Designing a Minibinder Against a Bacterial DUF3800 Protein

The target was a bacterial DUF3800 domain-containing protein, with this sequence, which may represent only one domain: MGIVMFVDETTSGSRSDGWGLEIAEERLAVGELIRRRVFQEVAEYNARTPAVFQGLVQPEDTERVLNGYALRTPRRIDPETQTELALKAFAGNGFLVLVGDRQVTELDEEIDLVLGTEVTFLKLVPLVGG

The starting design was a helical minibinder of 81 residues: SLLEDALAEAEKNGAEFVADYEKNTGASKKEVAAAREPADTIVGLLARRMRRNSSPESIENLFKWQGPLFEVKYPRLVAAQ

Co-folded model of the target and the binder:
């Protein structure tokens, strides 16, 4: 049992301060890790439903803004739907999952979750019209 | 040094990718110019991480995931292959 540190990074080099999620398992498939992260961020959003969702991937009917995704109307977000969006983004390289500098490429690949493990979500923006 | 050689390799890879993008896709001059910024961004990301951890293992791993970064930034090139 330990705390896994999630850090977000962009290709420009911006890094978040990071946040921790307690995970009981010593090993976890990356797909389940993504699910756990998304469920947590959706639960935190749904508690107060602020104007901006600060999460891994863009929810439906939102607009990208400086620090997240602005909802056109306040609403609760369905964590299962949001998880499906996140897993689809992972499969299409919308973000990379890194442990140290090693990429984890398959949803069923297991990650060893030692105390203080840092998992980086490297967010990508496709070149439009390329 | 190992770090200096790796930094030079990252720069070379970025320049070669932009050249190949133009050559292999028939991209317009505007599209090629636009491609330089994302290529430079990818090179910069690798360079920053190499300076943070310059072990041979880290450098090898960084070059392994360079491909997915280019695939995301240049989907037209990927589709043409």
């Amino acid at each position: 049992m330990g705390i896994v540190m999630f850090v977000d990074e962009t290709t420009s080099g911006s890094r978040s301060d990071g946040w921790g999620l307690e995970i009981a398992e010593e090993r976890l498939a990356v797909g389940e890790l993504i699910r756990r992260r998304v469920f947590q961020e959706v639960a935190e959003y749904n508690a107060r439903t602020p104007a901006v969702f600060q999460g891994l991937v863009q929810p439906e009917d939102t607009e990208r803004v400086l620090n997240g995704y602005a909802l056109r109307t306040p609403r609760r977000i369905d964590p299962e739907t949001q998880t499906e969006l996140a897993l689809k983004a992972f499969a299409g390289n919308g973000f990379l999952v890194l442990v140290g500098d090693r990429q984890v490429t398959e949803l069923d690949e297991e990650i060893d979750l030692v105390l203080g493990t840092e998992v980086t979500f490297l967010k990508l923006v496709p070149l439009v019209g390329g | 040094s190992l770090l200096e050689d790796a930094l030079a390799e990252a720069e070379k890879n970025g320049a070669e990718f932009v050249a190949d993008y133009e050559k292999n896709t028939g991209a317009s001059k505007k599209e090629v110019a636009a491609a330089r910024e994302p290529a430079d961004t990818i090179v910069g990301l690798l360079a920053r991480r190499m300076r943070r951890n310059s072990s041979p293992e880290s450098i090898e791993n960084l070059f392994k995931w360079q491909g997915p970064l280019f695939e995301v930034k240049y989907p037209r090139l990927v589709a043409a292959q």

The site on the target combined strand residues, among them Glu9, Leu96, Leu98, Thr120 and Leu122, with loops that included Thr10 to Gly13, Asn93, Gly100 to Gln103 and the chain's end from Leu124 onward. Every structure and outcome described here was computed, and none was measured.

With the mutation L45F, in the binder's second helix, predicted binding improved. The starting design had no reliable placement on the target, whereas the new Phe45 rested against the target's Glu9, Thr11 and Leu122. A broad aromatic ring probably covered this patch more fully than leucine could. The mutation was carried forward.

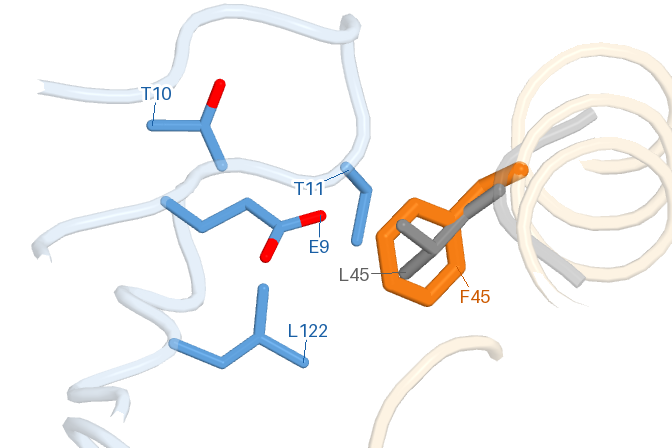
L45F near target Glu9, Thr11 and Leu122, with the old side chain in gray, the new one in orange and target residues in blue. The close-ups each come from a single predicted structure, whose polar contacts are dashed; the text follows the consensus of the predictions, so the two can differ.

P68K, in the third helix, was expected to weaken binding greatly. Pro68 had lain against the target's Asn93, but the lysine candidate could not be placed with confidence. The compact proline ring may have offered a fit, or a local helix shape, that a long, charged chain could not reproduce. Proline stayed.

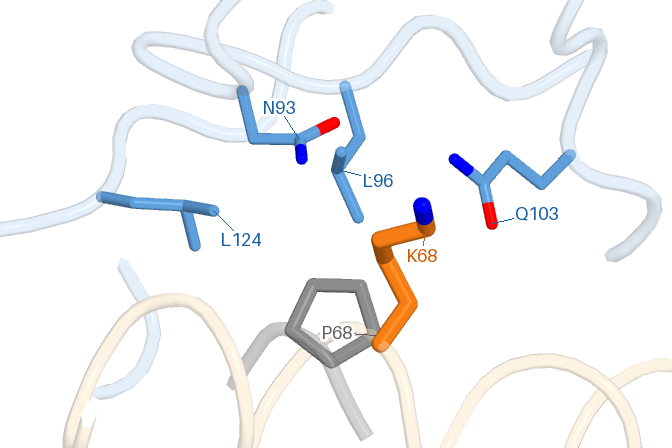
P68K beside target Asn93, Leu96, Gln103 and Leu124.

Given K73L, also in the third helix, the binder was predicted to bind less well. Lys73 had touched the target's Val125 and hydrogen-bonded to its backbone. A leucine side chain cannot make such a bond, which may be why the binding arrangement became uncertain. The mutation was set aside.

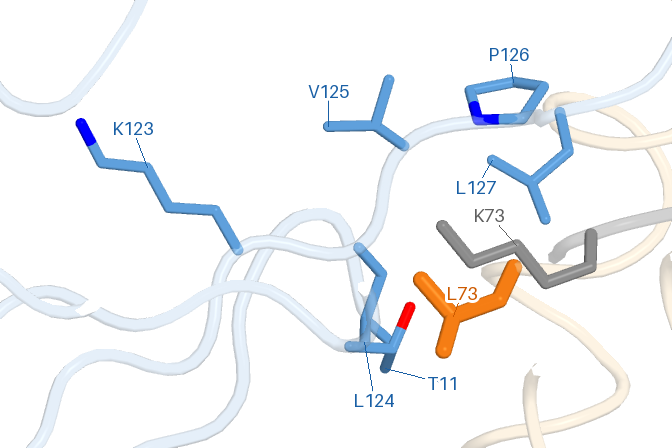
K73L laid onto the earlier design's pose, near target Leu124, Val125, Pro126 and Leu127.

With T41L, in the second helix, modelled binding suffered badly. Thr41 had only grazed the target's Thr11 and Ser12, yet leucine left no dependable complex. A larger, wholly nonpolar group was perhaps ill suited to this hydroxyl-bearing loop, and the candidate was dropped.

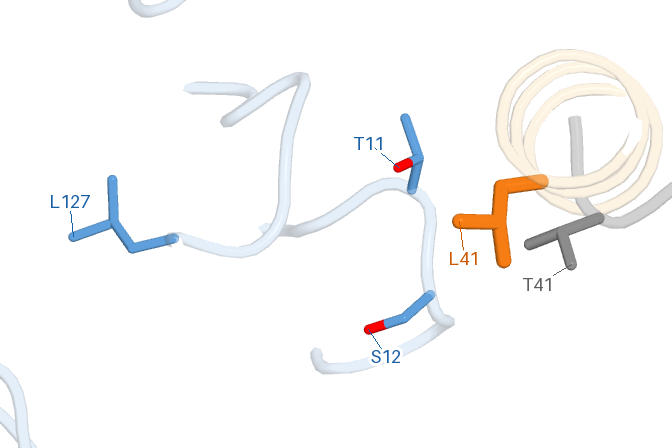
T41L with target Thr11, Ser12 and Leu127.

V72Y was expected to make binding much weaker. In the best design so far, Val72 of the third helix sat against the target's Leu124; with tyrosine, the binder's position was unresolved. The ring was plausibly too large for a space that accommodated valine, which was retained.

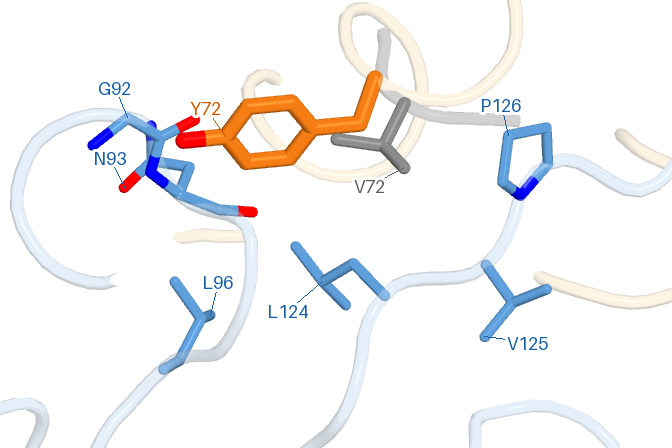
V72Y superimposed on the earlier design's pose, near target Asn93, Leu96 and Leu124.

A binder carrying R48N, in the second helix, was predicted to bind far worse. Arg48 had donated a hydrogen bond to the backbone of the target's Thr11, and the asparagine candidate found no convincing fit. Asparagine can also donate hydrogen bonds, but probably lacked the reach. Arginine remained.

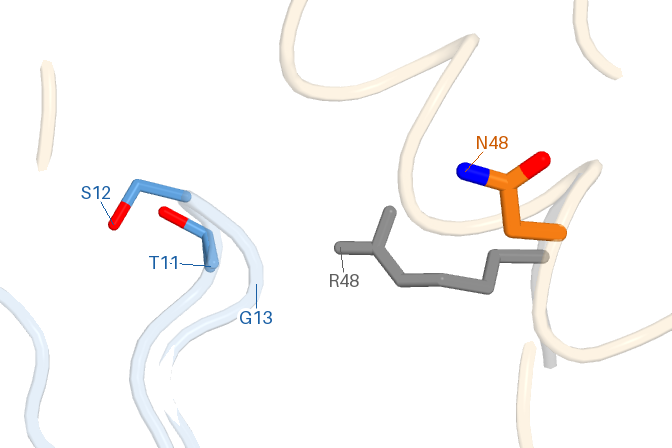
R48N laid onto the earlier design's pose, beside target Thr11, Ser12 and Gly13.

In the case of L69Y, computed binding fell sharply. Leu69, on the third helix, had made a nonpolar contact with the target's Leu124, and tyrosine left the docking uncertain. As at binder position 72, a rigid ring with a polar tip may have been hard to accommodate. Leucine was kept.

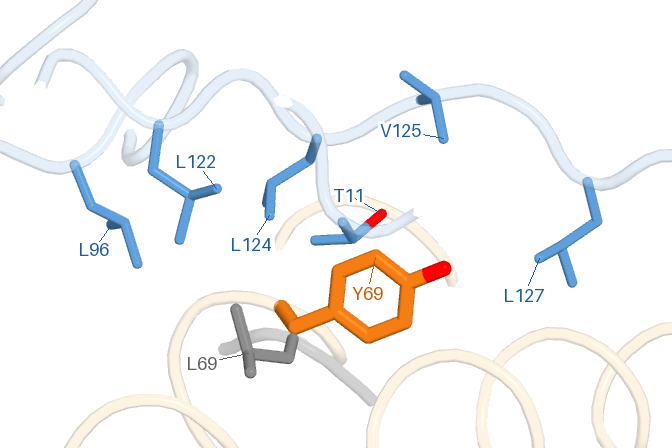
L69Y among target Thr11, Leu96, Leu122 and Leu124.

K73Q was expected to leave binding about as it was. The lysine's hydrogen bond to the target's Val125 disappeared, and Gln73 merely brushed Leu124, Val125 and Pro126. Elsewhere, binder Arg52 gained a salt bridge to target Glu9, possibly in compensation. Since glutamine was tolerated where leucine was not, polarity may have mattered more than that particular bond. With no clear gain, Lys73 stayed.

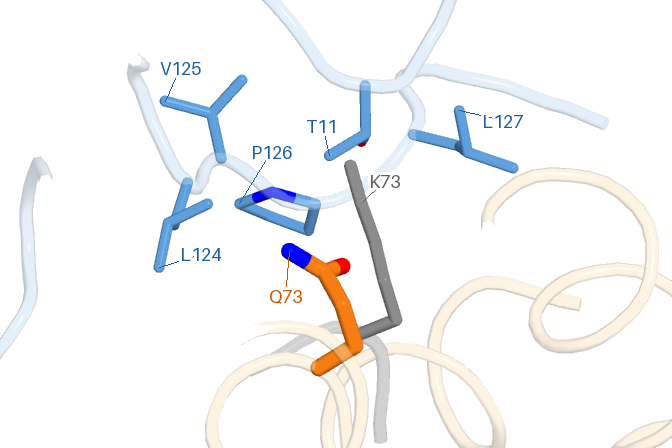
K73Q alongside target Leu124, Val125 and Pro126.

Given W65L, in the third helix, the binder was predicted to hold the target better. Trp65 had contacted the target's Leu96, Leu98, Gln103 and Leu122 and hydrogen-bonded to the backbone of Asp101. Leu65 kept only the contacts with Leu98 and Gln103. Meanwhile, binder Thr41 settled against target Thr11 and binder Arg49 gained a hydrogen bond to target Thr120, although binder Leu69 eased away from target Leu124. The smaller side chain may have let the second helix seat more closely. This candidate became the best design so far.

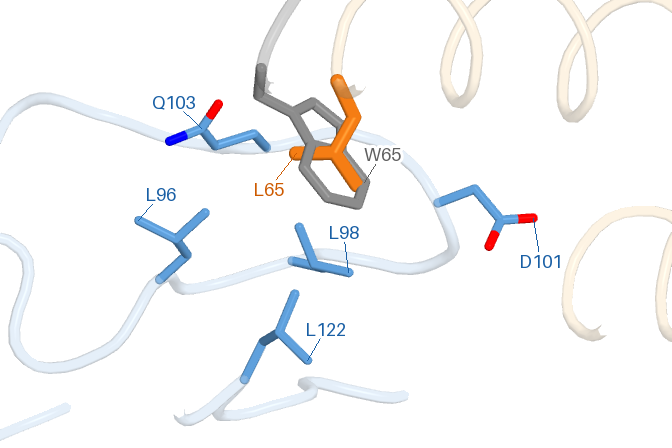
W65L with target Leu96, Leu98, Asp101, Gln103 and Leu122.

With R48L, predicted binding suffered. Arginine's hydrogen bond to the backbone of the target's Thr11 gave way to a glancing contact between Leu48 and the target's Gly13. Together with R48N, this suggested that the position needed both length and a hydrogen-bond donor, and arginine was again retained.

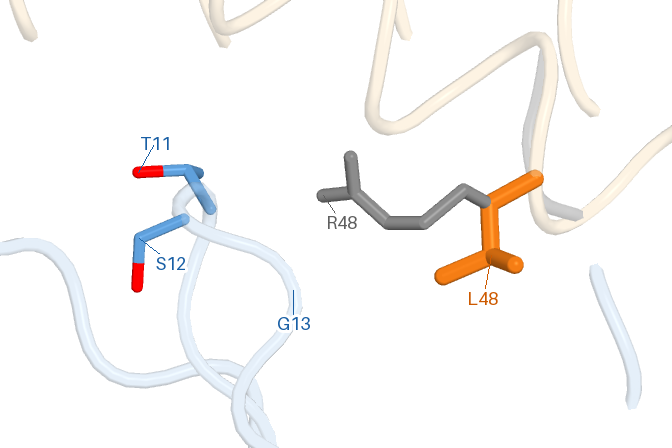
R48L next to target Thr11, Ser12 and Gly13.

L62K, in the third helix, was expected to weaken binding severely. Leu62 had leaned on the target's Asp101, and the lysine candidate had no well-defined position on the target. Lysine could in principle pair with aspartate, so the contacts did not readily explain the loss. The mutation was discarded.

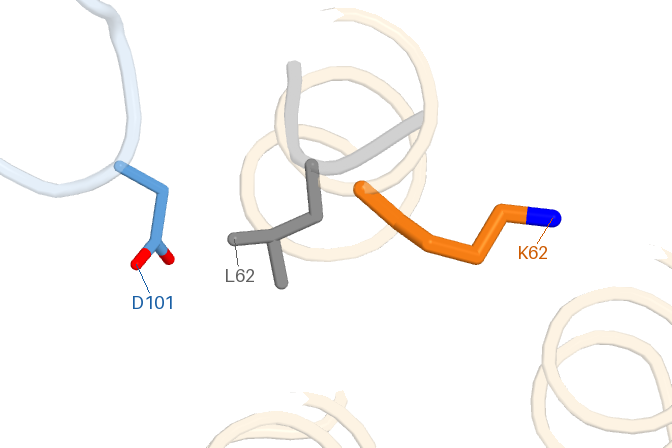
L62K superimposed on the earlier design's pose, near target Asp101.

With E9K in its first helix, the binder was predicted to bind much as before. Neither the binder's own Glu9 nor the lysine replacing it made lasting contact with the target, which probably explained why the charge reversal mattered little. Binder Leu69 picked up a contact with target Leu96, but the mutation was not adopted.

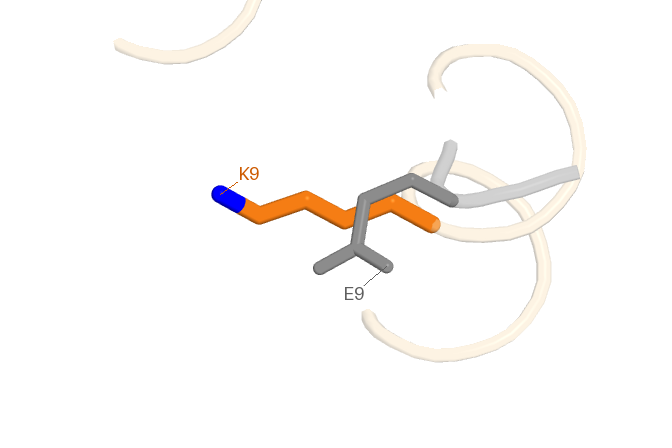
E9K on the binder, with no target residue close enough to be drawn.

As for R52W, in the second helix, modelled binding deteriorated greatly. In the best design so far, Arg52 formed a salt bridge with the target's Glu9, despite lying near the like charge of target Arg15. Tryptophan removed both attraction and repulsion, and no reliable complex emerged. A bulky neutral ring seemed a poor match for this charged patch, so Arg52 stayed.

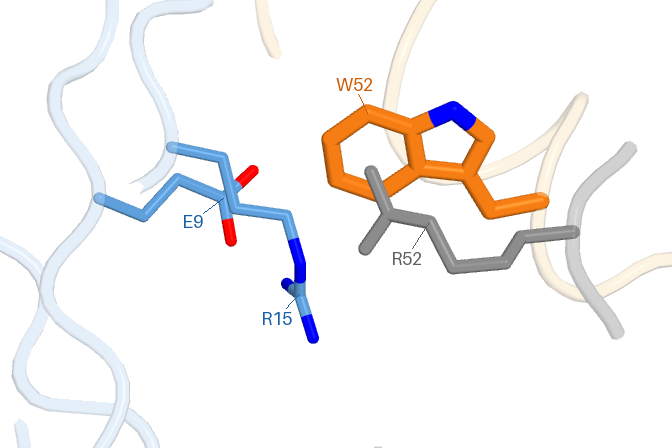
R52W near target Glu9 and Arg15.

S58Y was expected to cost a great deal of affinity. Ser58, on the third helix, had nestled against the target's Asp101 and hydrogen-bonded to it, whereas the tyrosine candidate could not be docked with confidence. Tyrosine also carries a hydroxyl, but presumably held it too far out to serve. Serine was kept.

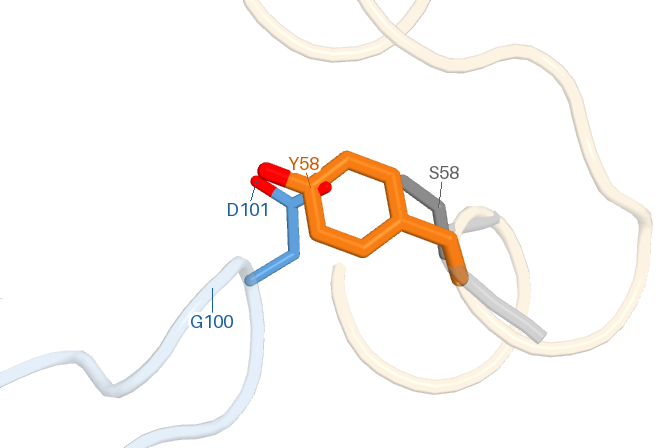
S58Y laid onto the earlier design's pose, beside target Gly100 and Asp101.

Given L69V, the binder was predicted to bind about equally well. Leu69 by now only skimmed the target's Thr11, Leu96, Leu122 and Leu124, and valine did the same. The position apparently tolerated a smaller aliphatic group, in contrast to the tyrosine tried earlier. The best design so far was unchanged.

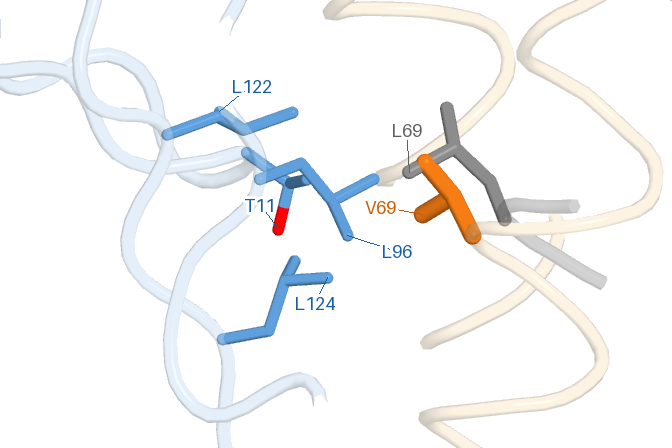
L69V among target Thr11, Leu96, Leu122 and Leu124.

With V72T, computed binding was essentially unaffected. Val72 had been touching the target's Asn93 and Leu124, and threonine preserved the contact with Leu124. Threonine is branched like valine and nearly the same size, so this result and V72Y suggested that size counted for more than polarity. Valine remained.

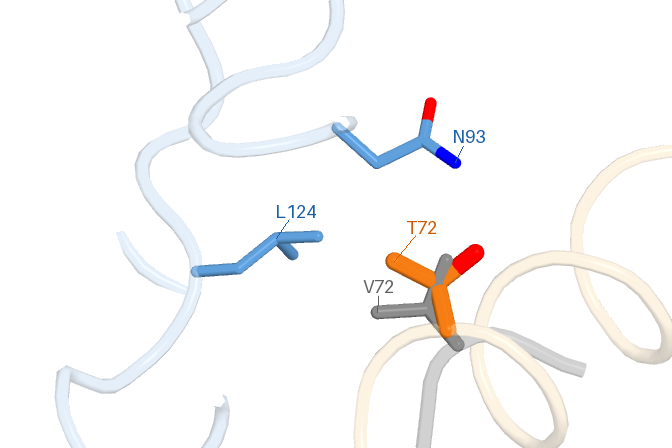
V72T beside target Asn93 and Leu124.

L62Y was expected to weaken binding markedly. Tyr62 still lay against the target's Asp101, as leucine had, but binder Arg49 lost its hydrogen bond to the backbone of target Gly100. The ring may have disturbed the fit along this loop. Lysine had also fared badly, pointing to a preference for a moderately sized nonpolar group, and Leu62 was retained.

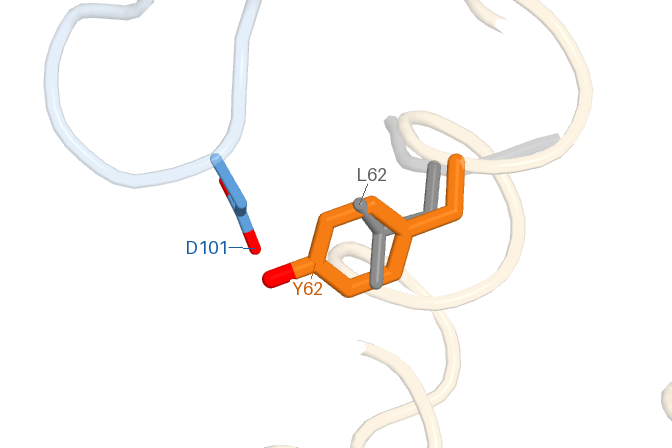
L62Y next to target Asp101.

A binder given R49E, in the second helix, was predicted to bind far more weakly. Although near the target's Arg15, Arg49 had formed salt bridges with target Glu9 and Asp101 and hydrogen bonds to Thr120 and the Gly100 backbone. Glutamate left no trustworthy arrangement, most likely because it faced those acidic residues with a negative charge of its own. The candidate was rejected.

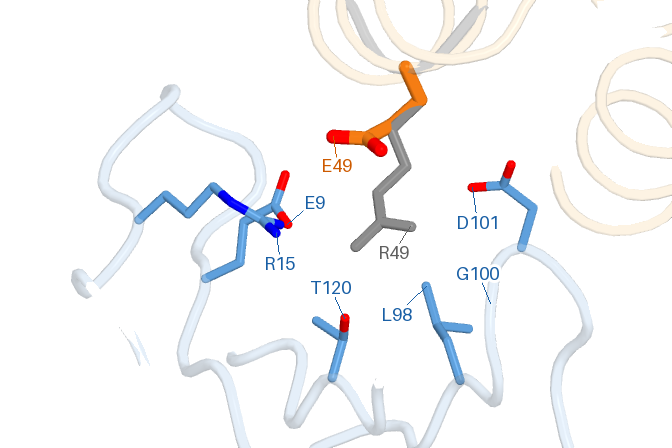
R49E superimposed on the earlier design's pose, with target Glu9, Arg15, Gly100, Asp101 and Thr120.

With T41D, predicted binding improved greatly. Thr41 had rested on the target's Thr11, while Asp41 lay against both Thr11 and Ser12. Other contacts appeared as well: binder Tyr21 met target Gly130, binder Ile42 met target Thr11, and binder Leu69 returned to target Leu124. A short, polar side chain seemed to suit this loop where leucine had not. Asp41 showed no salt bridge or hydrogen bond to the target, so the benefit may have come from better seating of the whole binder. The mutation was kept.

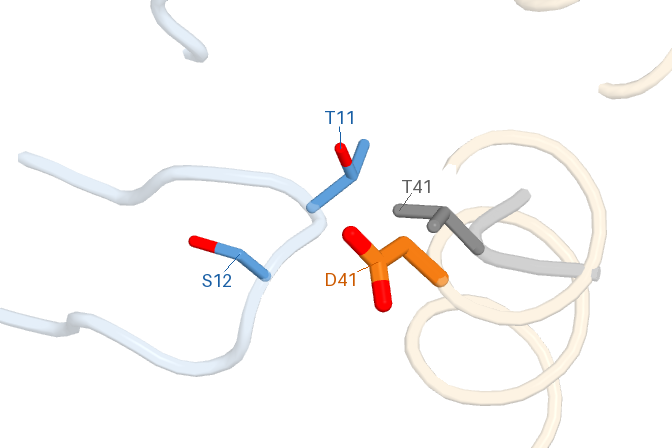
T41D beside target Thr11 and Ser12.

The best design overall combined L45F, W65L and T41D. It formed a confidently modelled interface and was predicted to bind far better than the start. Its sequence was: SLLEDALAEAEKNGAEFVADYEKNTGASKKEVAAAREPADDIVGFLARRMRRNSSPESIENLFKLQGPLFEVKYPRLVAAQ

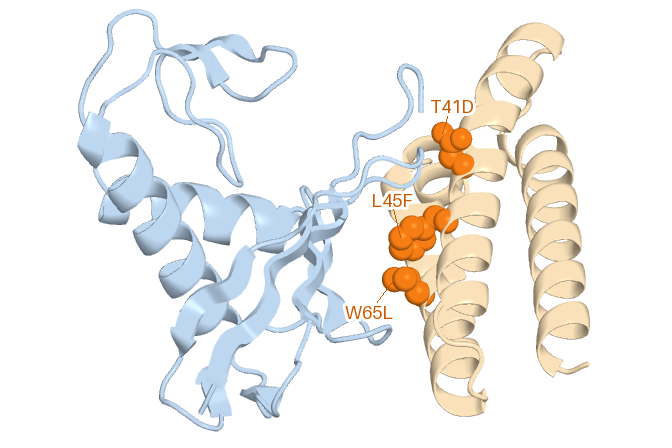
The final complex, with the target in pale blue, the binder in pale orange and the side chains changed by T41D, L45F and W65L as orange spheres.

The predictions favored an interface carried by the binder's second and third helices. On the second, they favored aspartate at position 41 against the target's Thr11 and Ser12, and phenylalanine at 45 over its Glu9, Thr11 and Leu122. Arginine was preferred at binder position 48, to reach the backbone of target Thr11, and at 49, to pair with target Glu9 and Asp101. Arginine also outperformed tryptophan at 52, although its salt bridge was absent from the final model.

On the third helix, the predictions mostly favored modest size: serine at 58 and leucine at 62 beside target Asp101, leucine at 65 against target Leu98 and Gln103, and proline at 68. Near target Leu124, leucine or valine served at binder position 69 and valine or threonine at 72, while 73 did best with a long polar side chain, lysine or glutamine. The choices to avoid, according to these models, were large aromatic rings at binder positions 52, 58, 62, 65, 69 and 72, leucine at 41, 48 and 73, the short asparagine at 48, lysine at 62 and 68, and a negative charge at 49.